A lysine on a helix of the target, the YcgL domain-containing protein GP5015_1015, offers a binder both a hydrocarbon stem to lie against and a charged tip to pair with. All structures and outcomes described here are computed predictions, and none is an experimental measurement.

Target sequence: MQCFVYKSSKKQDMYIYLVEKDQFDCIPEVLREKFGTPIFALEFEFTEGRTLAKEDPATVRQNLETQGFHLQMPDDLDVAGPIDSKYH

Starting minibinder, 87 residues: MVMKMMRFFRMLMRPVQRTLKSLKRRGLGKGNPGLRKVVYYFKVMQFLYSEIKEDLKGMGDKKKERELREMKKQLKEAKKKIDILEQ

Here is the predicted structure of the unmutated complex.
């Protein structure tokens, strides 16, 4: 599937992945407001074997298929520590 | 904006808790699409918690600070359940 990636103008290390270019309406308003103006970063083909630098490809693919977007959050979480259970 | 984020947090927590109970009962864990969705919702809830905490900083709103502490507690409990299921 084709994937379009946008960088947040407000939050460092925060990205949106879309299946349709510039179609942000599928994203909840509260998340869009915190994300700010999207800055288009890149387009790529999300094939079955594709890896991602910081995200689980299965999670991203599932979100794109079921809701039309995937929101990549920064790793900096202070409640229970980072979720570092990619393989735990 | 804080209230909108708190409502969204609560809206996500219900299905998270429901799905965690179902997965445990069914003996399902790592690789399951339901657990994958729970982990994702958990990350969104952690983000909301962090944003609410920042927005409340210095405001002196004791009621919302108490609600934030309850949200932190809920996140910690959910994290433990997630960690068990991913083993």

That lysine, target K34, borders a hydrophobic patch covered by the binder's second helix, with the first and third helices adding further contacts. Each design alters the template, meaning the best design so far, and its changes carry forward only if it replaces that template.

The predicted effect of L48->D + K72->A is much weaker binding. Binder L48 grazes target L31 and binder K72 rests on target V79, but the variant has no reliable bound structure. A carboxylate near the hydrophobic patch may be costly, as may the shortened side chain at 72.

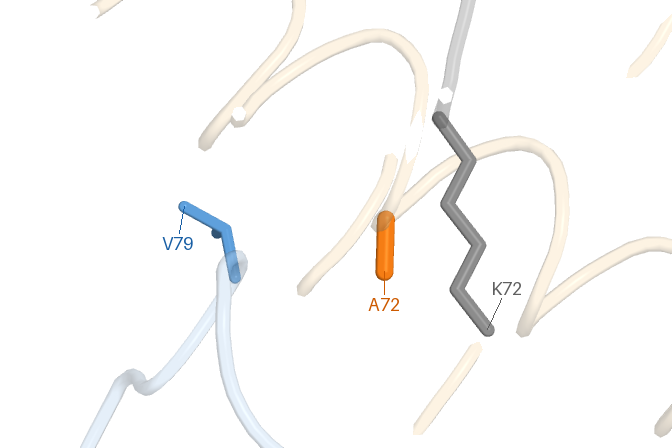
K72->A beside target V79, with the old side chain gray, the new one orange and target residues blue. In every panel, a dashed line is a polar contact in that particular model; the text goes by what most predictions agree on, which may be fewer bonds.

K37->Y + V44->L + F47->M is predicted to reduce affinity sharply. In the template, binder K37 hydrogen-bonds to target N63, T66 and Q67, while binder V44 and F47 share target L31 and M73. The variant cannot be placed confidently, perhaps because polar and hydrophobic contacts are disturbed together.

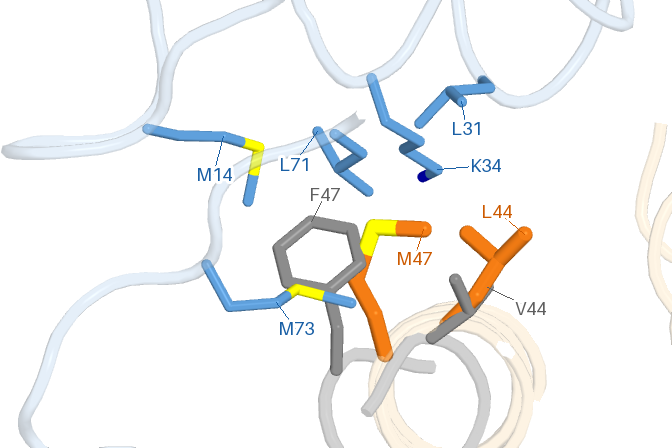
F47->M and V44->L with target M14, L31, K34 and M73.

For Q17->F + D83->E, we expect binding on par with the template, which is retained. Binder position 17 makes no lasting contact with either side chain, and the longer acid at 83 only brushes target I83.

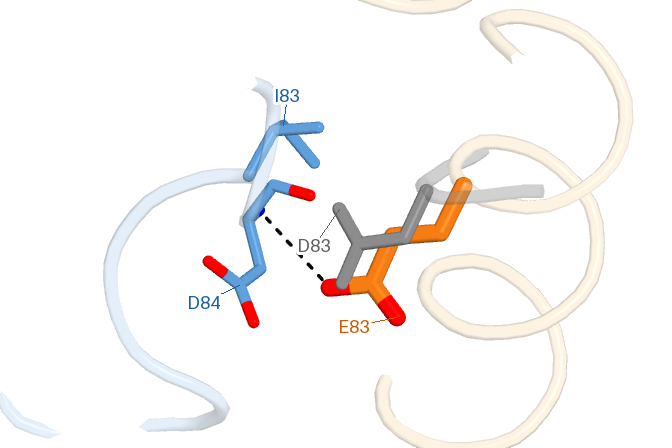
D83->E with target I83 and D84.

The computed verdict on K37->W + Y40->V + K43->R is greatly reduced binding. No dependable complex emerges. Binder Y40 originally lies against target T59, N63, H70 and L71 and hydrogen-bonds to the L71 backbone. Valine lacks that reach, and tryptophan probably cannot reproduce the hydrogen bonds of binder K37.

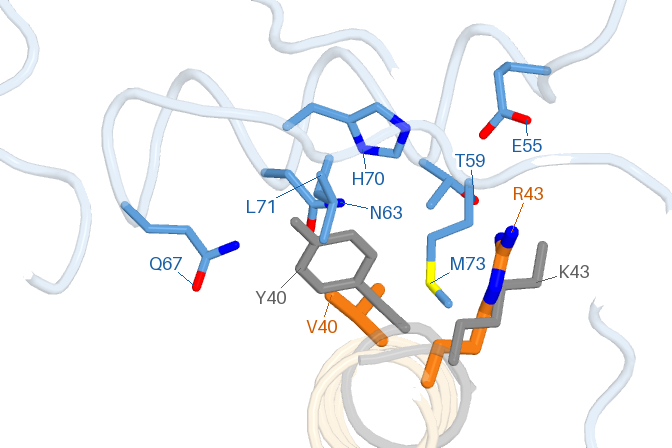
Y40->V and K43->R with target T59, N63, H70, L71 and M73.

Modelled binding after K37->T + F47->W + K53->H is worse than the template's. The binder shifts, although its W47 keeps the partners of F47. Binder T37 bonds to target Q62 in place of N63, T66 and Q67, and binder H53 loses a salt bridge to target D78. New polar contacts elsewhere apparently do not compensate.

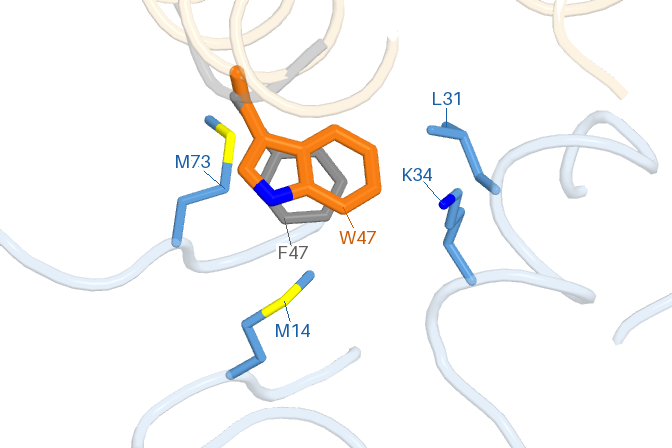
F47->W among target M14, L31, K34 and M73.

F8->M + Q46->M is expected to make binding neither stronger nor weaker, so the template stands. On the binder's first helix, the flexible, nonpolar M8 covers target P28, V30 and L31 as phenylalanine does. Binder position 46 trades target L77 for I83.

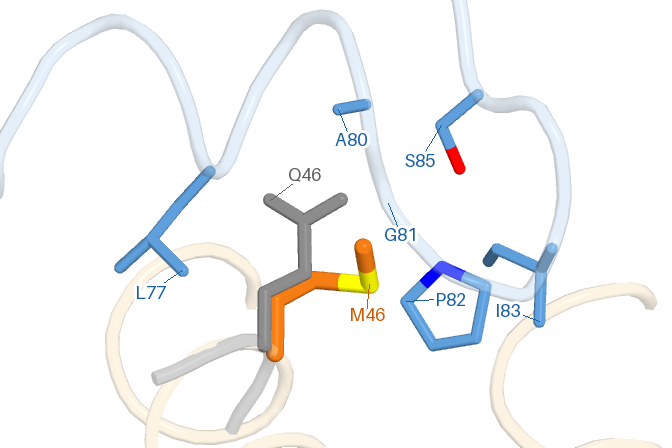
Q46->M with target L77, A80 and I83.

K37->E + L48->K is predicted to lower affinity severely. The variant yields no trustworthy arrangement. At binder position 37, glutamate cannot donate lysine's hydrogen bonds, while the change at 48 again puts a charge near target L31. Either could be responsible.

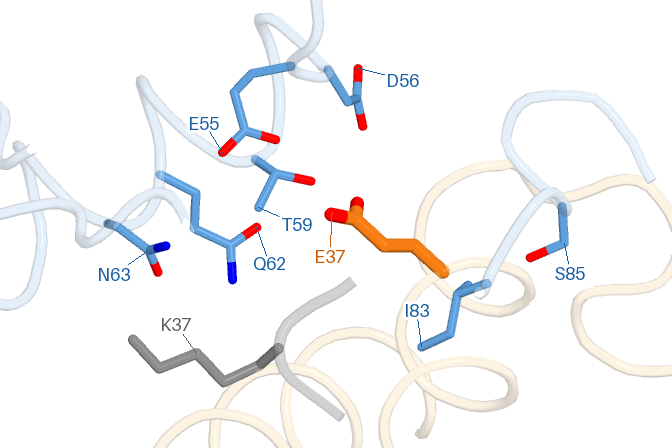
K37->E laid onto the template's pose, with target D56, T59, Q62 and N63.

For F8->I + K30->R + Q46->L, we expect far weaker binding than the template's. The binder's placement becomes uncertain. Its beta-branched I8 may fit target P28, V30 and L31 poorly, but the changes at loop position 30, near target K86, and at 46, against target L77, could also contribute.

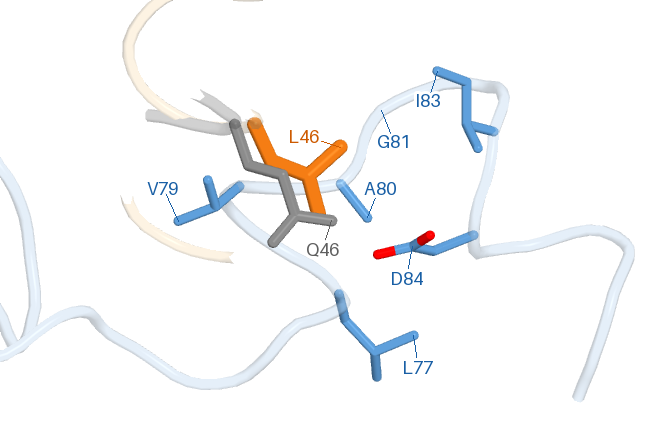
Q46->L with target L77, V79, A80 and I83.

The predicted verdict on S50->R + D83->E is improved binding, and this design becomes the template. Binder S50 has no steady partner, whereas the long arginine reaches from the second helix to target L77. Binder E83 only skims target D84 and S85. Arginine seems the likelier contributor, though it is not tested alone.

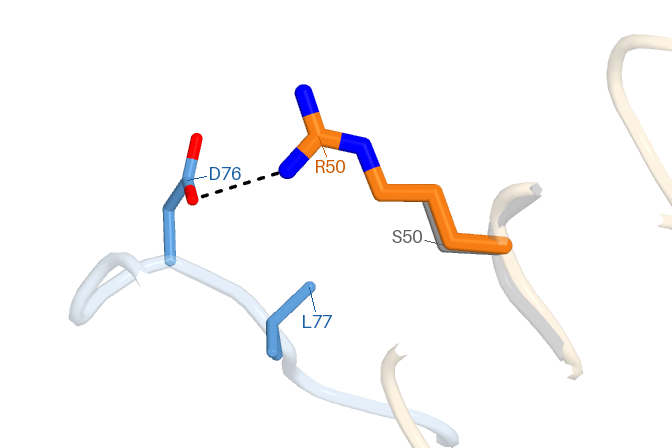
S50->R with target D76 and L77.

Computed binding after K4->R + F47->L matches that of the template, which stays. Binder R4 forms salt bridges with target E29 and E33. Binder L47 keeps target M14 and M73 and gains L77, but gives up L31 and K34. The gains and losses may cancel.

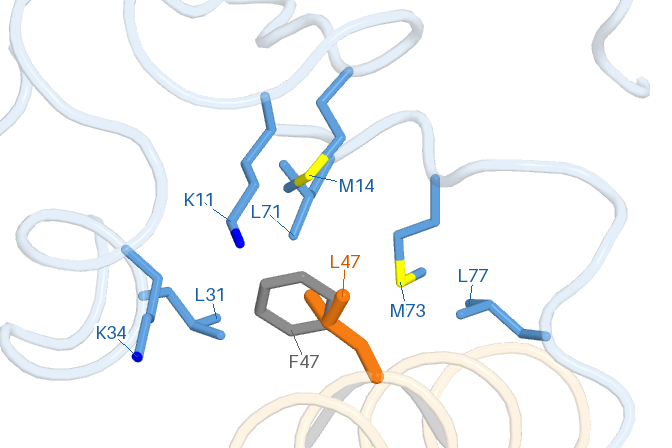
F47->L with target M14, L31, K34, M73 and L77.

The expected effect of F8->E + L75->V is a steep fall in binding strength. Binder E8 leaves target P28, V30 and L31, and the shorter binder V75 loses target V79. The binder moves, shedding hydrogen bonds from its R36 and K37. An acid presumably suits the nonpolar surface poorly, although both changes remove packing.

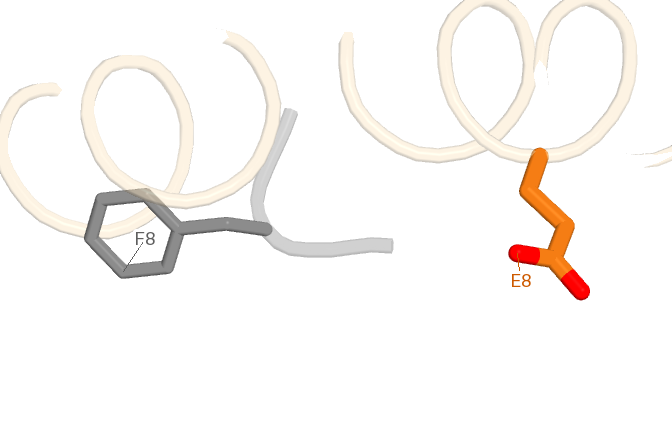
F8->E, with the old binder laid onto the new pose.

F8->D + K72->R is predicted to reduce affinity greatly. No bound structure is credible enough to show the new contacts. Binder K72 only grazes target V79 in this template, so replacing the well-packed ring of binder F8 with a short acid is the more plausible cause.

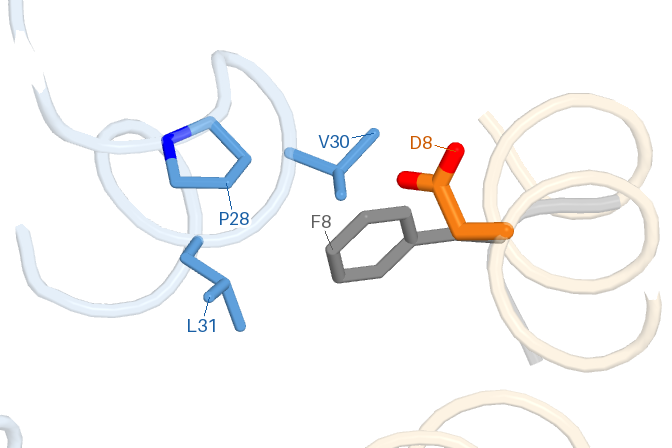
F8->D with target P28, V30 and L31.

For Y40->F + R50->H, we expect binding similar to the template's, and neither change is kept. Binder F40 still meets target N63, H70 and L71 but, lacking a hydroxyl, loses the backbone hydrogen bond. Binder H50 leaves target L77 and just reaches D78, and binder K37 loses its bonds to target N63 and T66. The contacts do not explain why these losses are tolerated.

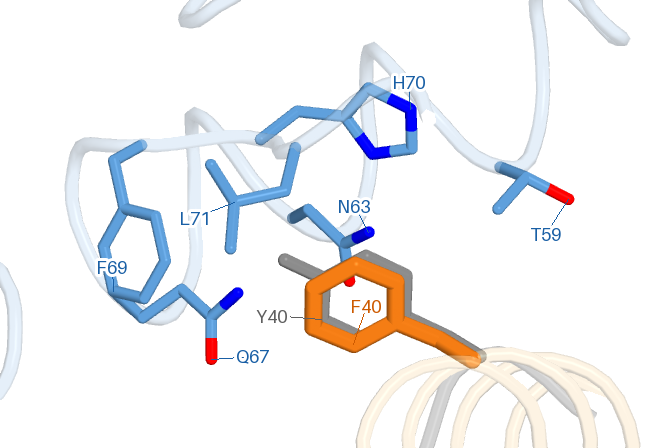
Y40->F with target N63, H70 and L71.

The modelled verdict on F8->W + K37->T is much reduced binding. Binder W8 retains target P28, V30 and L31, but the pose shifts and binder V44 parts from target L31 and M73. Binder T37 again bonds to target Q62. Both designs with this threonine move, suggesting that lysine helps position the helix, though tryptophan's bulk may also matter.

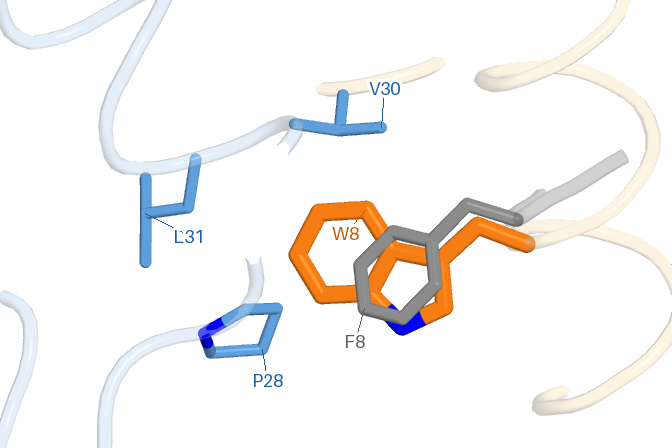
F8->W with target P28, V30 and L31.

Predicted binding after F8->L + V39->K is better than the template's, and both changes carry forward. Binder L8 sits on target V30 and L31, while binder K39 has no steady target contact. Binder K4 and K79 gain packing against target V30 and I83, respectively. The smaller leucine may let neighbors settle closer, but the two changes cannot be separated.

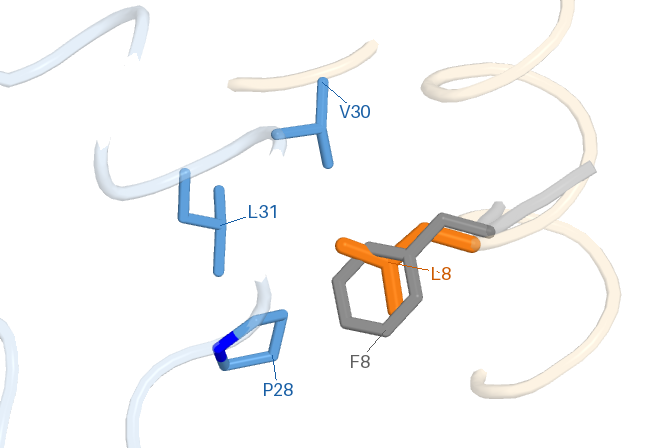
F8->L with target P28, V30 and L31.

The predicted effect of Q17->F + Y40->F + A78->V is stronger binding, making this the template. Binder F40 exchanges the hydrogen bond to target L71 for packing against it, and loses target T59. Binder positions 17 and 78 have no lasting target contact before or after. The contacts leave the gain unexplained, and effects within the binder are possible.

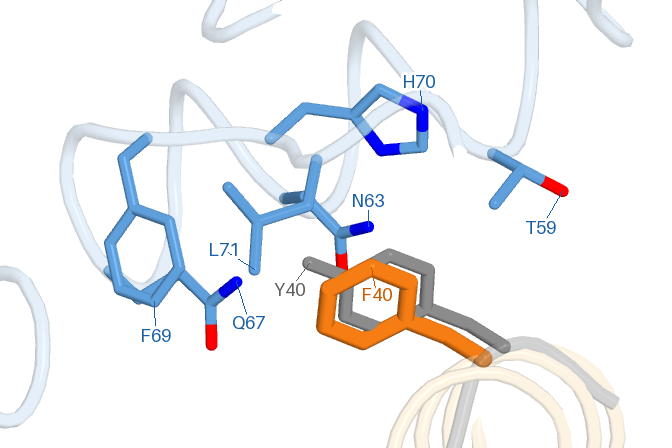
Y40->F with target T59, N63, H70 and L71.

R36->L + R50->V + K72->R is predicted to cut affinity heavily. Binder L36 keeps target A58 but loses T59 and the hydrogen bond to Q62. Binder V50 forfeits the packing on target L77 and the salt bridge to D76 that arginine makes in this template. A new hydrogen bond from binder R72 to the target V79 backbone appears insufficient to offset these losses.

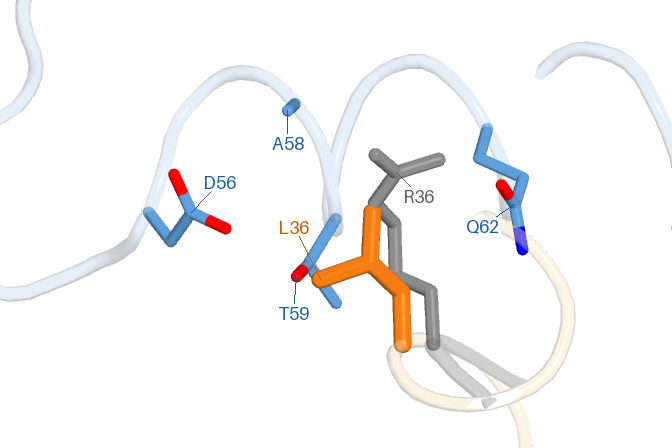
R36->L with target D56, A58, T59 and Q62.

The best design overall carries F8->L + Q17->F + V39->K + Y40->F + S50->R + A78->V + D83->E and is predicted to bind far better than the start.

Final sequence: MVMKMMRLFRMLMRPVFRTLKSLKRRGLGKGNPGLRKVKFYFKVMQFLYREIKEDLKGMGDKKKERELREMKKQLKEVKKKIEILEQ

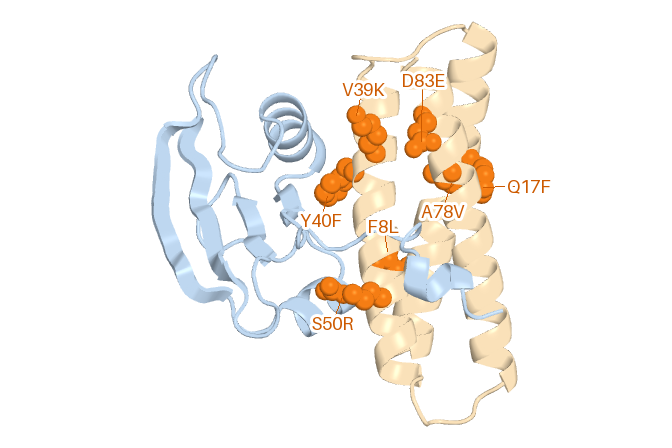
The final complex, with the target pale blue, the binder pale orange and side chains that differ from the start as orange spheres.

The predictions favor a hydrophobic center flanked by long polar side chains, although every preference is inferred from combined changes. At binder position 8, leucine, phenylalanine or methionine suits target P28, V30 and L31. Binder V44 and F47 cover the patch around target L31 and M73, with leucine tolerated at 47 in one combination. Binder position 40 favors an aromatic ring against target N63, H70 and L71, and its hydroxyl appears dispensable.

Around this center, the favored binder places R36 at target Q62, K37 at target N63, T66 and Q67, and R50 at target D76 and L77. Binder E51 and D55, never varied, pair with target K34, and binder K72 and L75 rest on target V79. The predictions disfavor designs that replace binder K37, put an acid, isoleucine or tryptophan at 8, introduce a charge at 48, or exchange both R36 and R50 for shorter nonpolar residues.